Client: My target is a bacterial peptidoglycan endopeptidase, with this sequence: MAVFQFKNLMILTSALLFTACSSSSPKPDESKLSSFQIIGVDTTSSEALPLARTYPLEERQTAPFEQRNTAQIYRVDPTQVINTIEENAKRLLGIKYVWGATGPYTYDCSGFTQKIYGSSGIFLPRVSRDQARVGQFVKYENLRRGDMVFFDTKKKRTGIVSHVGIYLGGGNFIHASSAAKKVVIYNFNEKSFYKKRFLWGRRVVKDNYFMASL

The starting design is a 92-residue minibinder: MSEEELREILERFRDFILEMLRERVPENTEEELEEAAEAIIETLAKNARLEGAVTTVRLYFPKSDKIVHVSFKRKDGDSKVAMYSENASDAQ

The two are predicted to dock like this:
């Protein structure tokens, strides 16, 4: 009310009677709450997207039409996505580690995960510390195949994420390792340094993932 | 490929994008979702110029507190759009 007719005050003037203007009211401009915001656009180098095994949506309200015969909609089977992630990651075993690299010939740790998950339609930020905030938090004992694993590998342990890999089950994880200078598979039970430096995992393969293709 | 040609391809995915948005952010009105779909298509058409590259637009929807990820890969005869969503609190 008094907030407004005129004009004030908090806005431009010093003087006035708006002295006790509480800040609680809605703004005079109003109603234009943004209904959405674009918060990022990323492009990655190409790889064939793994075809999700077709798993028809049994309850699509839209029946298949001629229009739909050119684009089919699938609920992605999470197990198939995980299998594809593992398969694609293993194809890169031995590829050289180069800091800052995103492929196709060399990778750093977060460039490797970005490439592998991106090939399956899961698009990650470029750096490991940002990747460590994507998806569902996972404790060590709850790790499953396809989870990302994050580490503090710095000499002084500050708890800040500095390294990332992909969990393969059975204690195995695959990563582009600066120490090994290449993509390798390590095991948490054989590499105590990595087990001690583990911070948390992130689960990004979800059952709410949908795809259409033409 | 020109931006106009990419837009024509992406328009064929508009109904898919709208349907997935309706499922993921039902708190938004149809008009708001049409605006979001248009923004997605326009952004992808401007940025998805390389064949085979995957371009992703991420949108935040305040009413539902969700982030929607929309990815496009252009390939002759096999272009794909993929979408998933997550609660913004889970992304933190």
């Amino acid at each position: 009310m008094a907030v407004f007719q005129f004009k004030n005050l908090m806005i431009l003037t010093s003087a006035l009677l708006f002295t006790a203007c509480s800040s609680s009211s809605p703004k005079p401009d109003e109603s234009k709450l943004s209904s959405f915001q674009i918060i990022g656009v990323d492009t990655t180098s190409s790889e064939a997207l793994p075809l999700a095994r077709t798993y028809p949506l049994e309850e699509r309200q839209t029946a298949p039409f001629e229009q739909r015969n050119t684009a089919q909609i699938y609920r992605v089977d999470p197990t198939q996505v995980i299998n594809t992630i593992e398969e694609n990651a293993k194809r890169l075993l031995g590829i050289k580690y180069v800091w800052g690299a995103t492929g196709p010939y060399t990778y750093d740790c977060s460039g490797f995960t970005q490439k592998i998950y991106g090939s399956s339609g899961i698009f990650l930020p470029r750096v490991s510390r940002d990747q460590a905030r994507v998806g569902q938090f996972v404790k060590y004992e709850n790790l499953r195949r396809g989870d990302m694993v994050f580490f503090d590998t710095k000499k002084k342990r500050t708890g800040i994420v500095s390294h990332v890999g992909i969990y393969l089950g059975g204690g195995n994880f695959i990563h582009a390792s600066s120490a090994a200078k290449k993509v390798v598979i390590y095991n948490f039970n054989e590499k105590s340094f990595y087990k001690k430096r583990f911070l948390w995992g992130r689960r990004v393969v979800k059952d709410n993932y949908f795809m259409a293709s033409l | 490929m020109s931006e106009e040609e990419l837009r024509e391809i992406l328009e064929r995915f508009r109904d898919f994008i709208l349907e997935m948005l309706r499922e993921r952010v039902p708190e938004n009105t149809e008009e708001e979702l049409e605006e979001a779909a248009e923004a997605i298509i326009e952004t992808l058409a401007k940025n998805a110029r390389l064949e085979g590259a995957v371009t992703t637009v991420r949108l935040y929807f305040p009413k539902s507190d969700k982030i929607v990820h929309v990815s496009f890969k252009r390939k002759d005869g096999d272009s794909k759009v993929a979408m998933y969503s997550e609660n913004a609190s889970d992304a933190q």

Where does it sit on the target?

Consultant: Mainly along two target strands, one running from Gln37 to Ser45 and the other from Phe210 to Ser213. All the structures and binding effects we discuss are computed, not measured. Each design is compared with the best so far, the reference.

Client: What happens with Arg24→Gln, Lys73→Met, Lys80→Tyr and Val81→Leu in the binder?

Consultant: Predicted binding is about unchanged, so the start remains the reference. Met73 gains contact with target Leu51, but Gln24 loses arginine's hydrogen bond to the backbone of target Asn208. Tyr80 still meets target Ser213, and Leu81 keeps the backbone pairing with target Ala212.

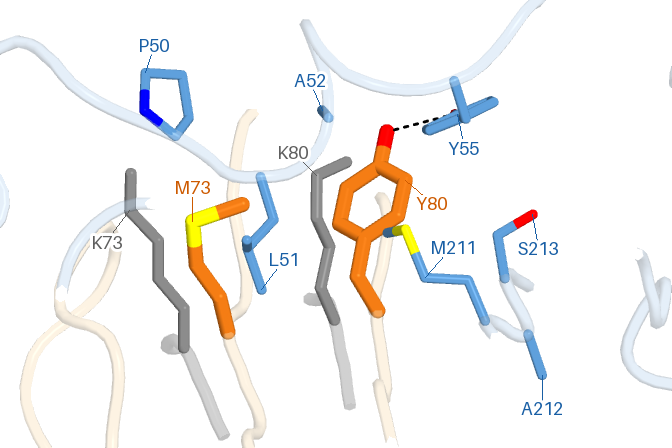
Lys80→Tyr and Lys73→Met near target Leu51 and Ser213, with old side chains gray, new ones orange and target residues blue. Dashes in these pictures mark polar contacts in a single prediction; a bond that most other predictions lack is treated as absent in the text.

Client: And Arg24→Gln with Arg49→Lys, Val54→Tyr and Met83→Ile?

Consultant: These are predicted to be tolerated, without gain, and are not kept. Gln24 hydrogen-bonds to target Asn208 here, position 49 has no steady contact, and Tyr54 trades target Phe123 for Leu49. Binder positions 54 and 83 retain their backbone hydrogen bonds, which may explain the tolerance.

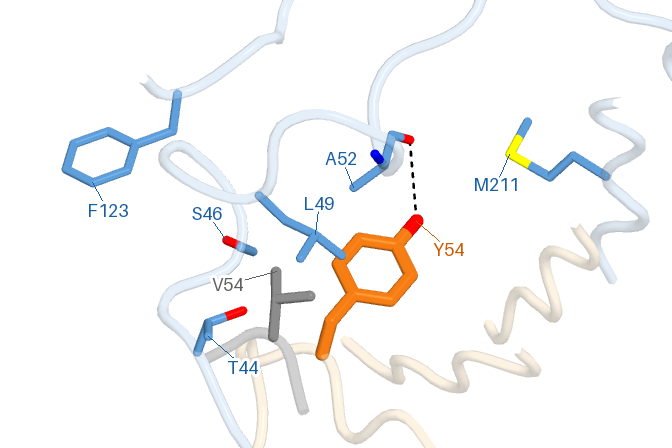
Val54→Tyr with target Thr44, Leu49 and Phe123.

Client: What about Thr56→Ser and Lys80→Arg?

Consultant: Computed binding stays level, and the reference stands. Ser56 adds contact with target Phe123. Arg80 hydrogen-bonds to the backbone of target Pro50 but approaches the like charge of target Arg53, while binder Arg58 loses its salt bridge to target Asp42. Gains and losses may cancel.

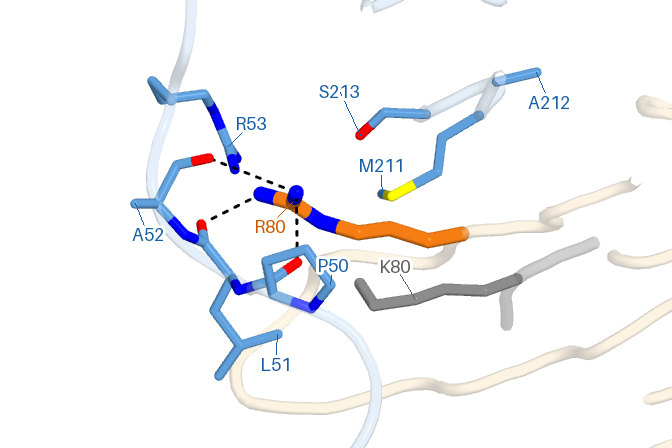
Lys80→Arg with target Pro50, Arg53 and Ser213.

Client: How do Ala36→Gln, Tyr60→Phe, Phe61→Tyr and Lys73→Arg fare?

Consultant: Predicted binding is reduced, and the complex is too uncertain to read new contacts from. In the reference, binder Ala36 and Phe61 lie against target Phe36. Larger, more polar groups may fit poorly around that ring, though no single mutation can be blamed.

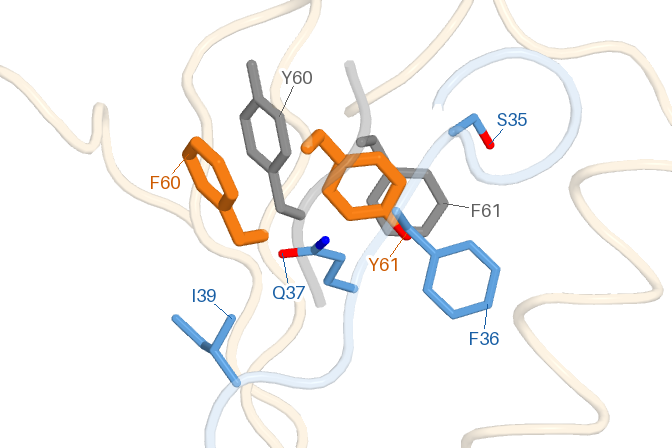
Tyr60→Phe and Phe61→Tyr with target Phe36, Gln37 and Ile39.

Client: What do Glu19→Ser, Gly52→Asn, Ala53→Pro and Lys80→Tyr do?

Consultant: They leave predicted affinity about where it was, so none is kept. Asn52 gains a hydrogen bond to target Thr43 as binder Thr55 loses one, possibly an even exchange. Pro53 gives up alanine's faint contacts, Tyr80 adds target Leu49, and position 19 still has no steady partner.

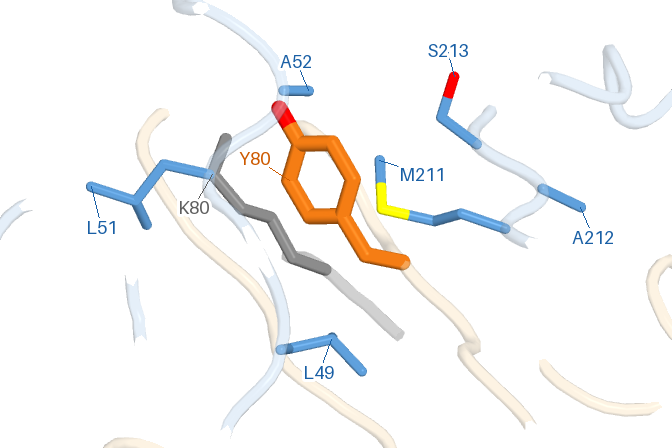
Lys80→Tyr with target Leu49, Leu51 and Ser213.

Client: And Arg24→Leu, Thr56→Ser, Lys73→Phe and Lys80→Arg?

Consultant: Predicted binding is improved, and this design becomes the reference. Lys73 had no steady partner, whereas Phe73 rests against target Leu51. Arg80 reaches target Leu51 and Tyr55 as well as Ser213. Leu24 touches target Asn208 without the old hydrogen bond, and Ser56 stays paired with target Asp42.

Ser56 and Arg80 made no difference as a pair, which points to Phe73, Leu24 or the combination. An aromatic ring covering a nonpolar leucine is a plausible benefit, although Met73 also reached it in a design that gained nothing.

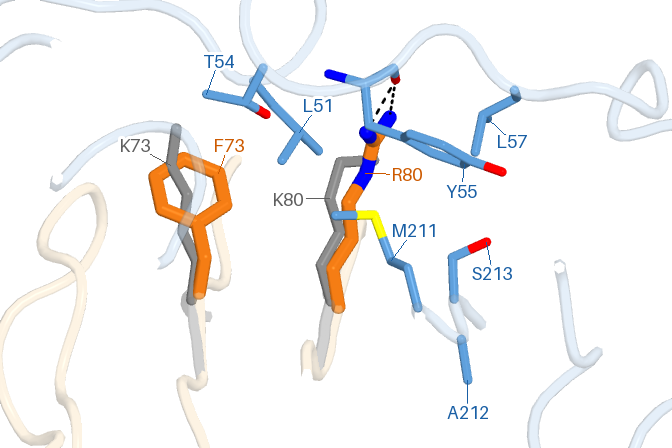
Lys80→Arg and Lys73→Phe with target Leu51, Tyr55 and Ser213, the old binder laid onto the new pose.

Client: Suppose Leu50→Glu comes with the reversals Ser56→Thr, Phe73→Lys and Arg80→Lys?

Consultant: Computed binding goes down, so the reference holds. Neither lysine keeps the contact with target Leu51, and Glu50 loses leucine's contact with target Ser46. This fits a benefit from covering Leu51, without isolating it.

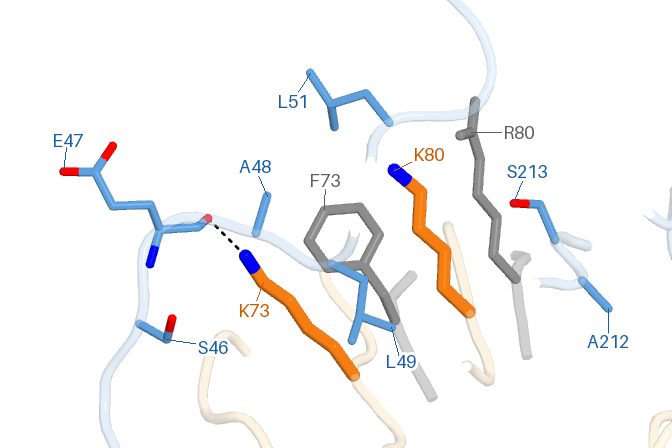
Arg80→Lys and Phe73→Lys with target Glu47, Leu51 and Ser213.

Client: What about Leu59→Ile and Pro62→Leu?

Consultant: The pair is expected to hurt badly, and the binder can no longer be placed reliably. In the reference, Leu59 contacts target Phe36 and Ile38, while Pro62 grazes target Ser34 to Phe36. Branching nearer the backbone might spoil that fit, or losing proline might loosen the loop.

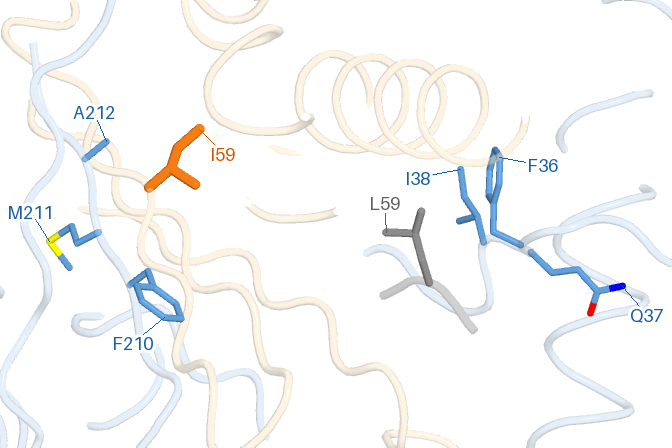
Leu59→Ile with target Phe36 and Ile38, the variant laid onto the earlier design's pose.

Client: And Asp15→His, Ala39→Trp, Asp78→Ala and Met83→Tyr?

Consultant: Predicted affinity decreases sharply, with no dependable model of the complex. In the reference, Ala39 sits against target Phe36, Met83 pairs with the backbone of target Phe210, and both aspartates are peripheral. Tryptophan may crowd Phe36, but the other mutations could contribute.

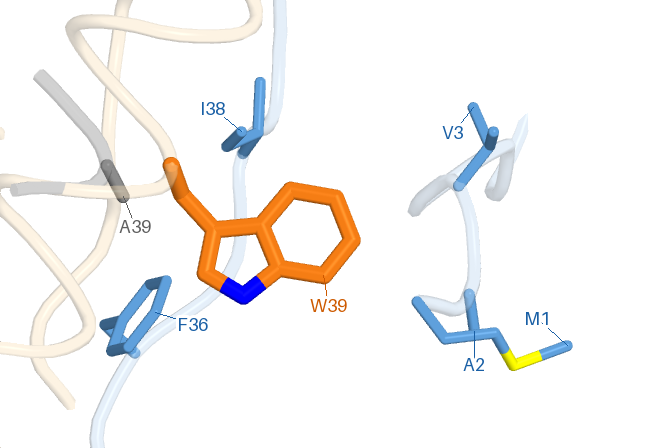
Ala39→Trp with target Phe36 and Ile38.

Client: How about Glu32→Tyr, Pro62→Leu, Phe73→Leu and Gln92→Glu?

Consultant: This set is predicted to be very damaging, and its binding geometry is unresolved. The reference has Glu32 against target Ser35, Phe73 against target Leu51 and Gln92 hydrogen-bonded through its backbone to target Arg133. Pro62→Leu now appears in two large losses, making it suspect, though neither separates it from its companions.

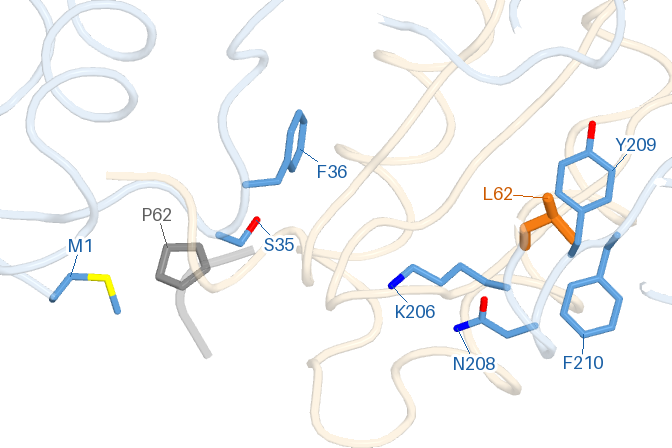
Pro62→Leu with target Ser35, Phe36 and Phe210, the variant laid onto the earlier design's pose.

Client: What follows from Ser71→Glu and Asp90→Arg?

Consultant: Predicted binding is reduced. Glu71 loses serine's hydrogen bond to the backbone of target Gly121 and only brushes target Tyr209. Arg90 loses aspartate's light contacts around target Arg133 and Arg202, and binder Ser85 loses its hydrogen bonds to target Asn208. Glutamate may be too long for its spot, and arginine may be repelled by those positive charges.

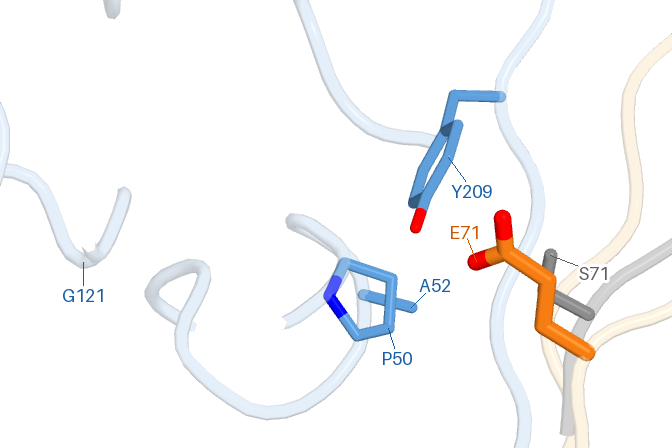
Ser71→Glu with target Gly121 and Tyr209.

Client: And Phe13→Tyr with Lys75→Val?

Consultant: Computed binding goes up, and both enter the reference. Tyr13 keeps phenylalanine's contacts with target Ala71 and Ala212 to Leu214. Val75 meets target Leu51, where lysine had no steady contact. Binder Phe73 adds target Ser120 and binder Arg80 adds target Met211, although binder Ser79 lets go of target Leu214. More nonpolar cover for Leu51 is a reasonable explanation, but Tyr13 may share the credit.

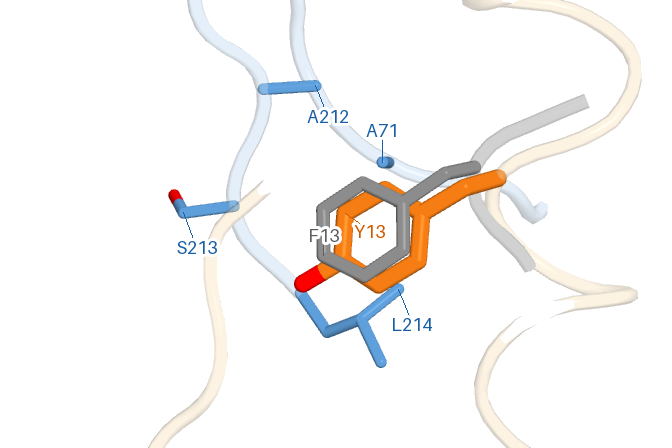
Phe13→Tyr with target Ala71, Ala212, Ser213 and Leu214.

Client: What about Arg12→Lys, Leu24→Tyr, Leu50→Glu and Ala91→Leu?

Consultant: Predicted affinity increases, making this the reference. Leu24 had only a faint contact with target Asn208, while Tyr24 hydrogen-bonds to its backbone. Leu91 gains a nonpolar contact with target Val134. Either could help, whereas Lys12 simply stays against target Leu214. Glu50 remains marginal, and its presence here suggests that the earlier loss involving it owed more to the reversals.

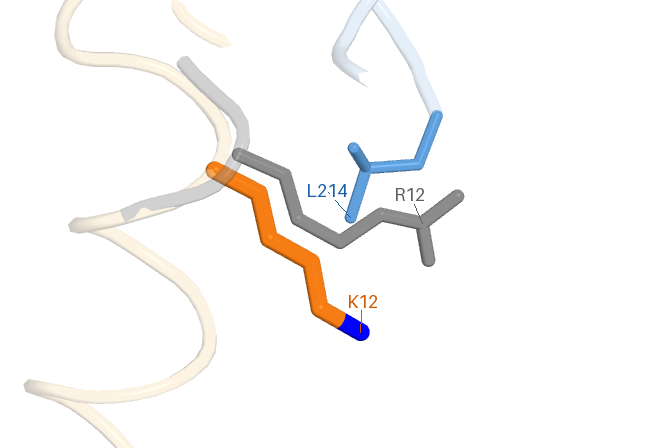
Arg12→Lys with target Leu214.

Client: How do Met20→Asp, Ala39→Met, Ala53→Tyr and Ala88→Met fare?

Consultant: Computed binding goes down steeply, so they are dropped. The contacts explain this poorly: Asp20 gains a salt bridge to target Arg60, Met39 adds target Ile38, Tyr53 settles against target Thr43 and Ser45, and Met88 has no steady partner. Binder Tyr13 and His69 do lose contacts. Possible costs are a charge replacing methionine beside target Phe210, and extra bulk beside target Phe36.

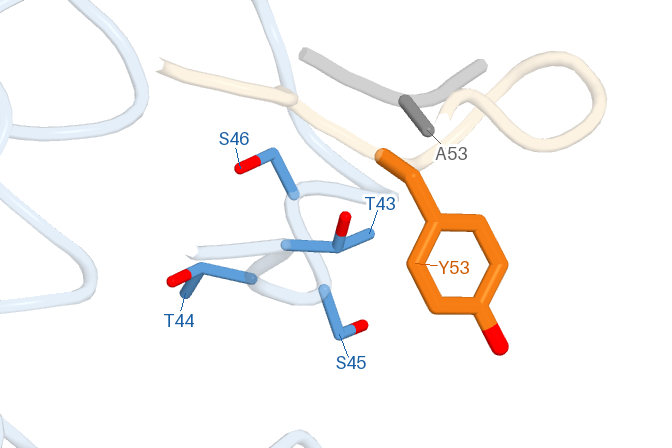
Ala53→Tyr with target Thr43, Thr44, Ser45 and Ser46.

Client: And Ser56→Ala with Asp90→Glu?

Consultant: They are expected to hurt, and are not kept. Ala56 retains the backbone pairing with target Asp42 and adds target Phe123, while Glu90 keeps aspartate's light contacts. Binder His69 and Tyr84 lose their interactions with Phe123, which may outweigh a hydrogen bond regained between binder Thr55 and target Thr43.

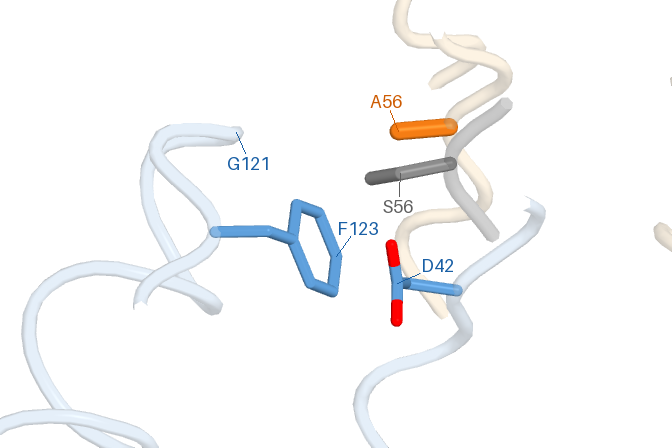
Ser56→Ala with target Asp42, Gly121 and Phe123.

Client: Which design is best overall?

Consultant: The current reference, whose predicted binding is greatly improved over the start. It carries Arg12→Lys, Phe13→Tyr, Arg24→Tyr, Leu50→Glu, Thr56→Ser, Lys73→Phe, Lys75→Val, Lys80→Arg and Ala91→Leu.

Its sequence is: MSEEELREILEKYRDFILEMLREYVPENTEEELEEAAEAIIETLAKNAREEGAVTSVRLYFPKSDKIVHVSFFRVDGDSRVAMYSENASDLQ

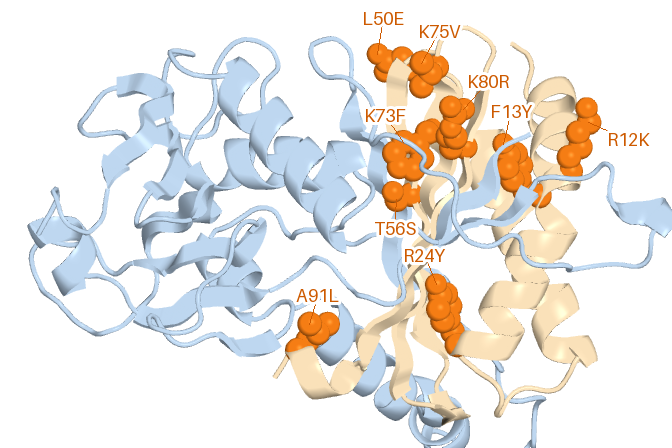
The whole final complex, with the target pale blue, the binder pale orange and side chains that differ from the start as orange spheres.

Client: So what does this target want from a binder?

Consultant: The predictions favor backbone pairing along both target strands, through binder positions 52 to 60 and 81 to 85, with nonpolar side chains alongside. Binder Tyr13, Phe16 and Met20 cover the target stretch from Phe210 to Leu214. Binder Ala36, Ala39, Leu59 and Phe61 surround target Phe36.

The favored designs add hydrophobic residues at binder positions 73 and 75 against target Leu51, with Arg80 beside target Met211 and Ser213. The best also has Tyr24 hydrogen-bonding to target Asn208 and Leu91 against target Val134, and it keeps small polar serines at 56 and 71.

The predictions argue against enlarging binder Ala36 or Ala39, putting a negative charge at 20 or 71, and replacing Pro62 or Asp90. Because every design changed several residues at once, these preferences are inferences from combinations.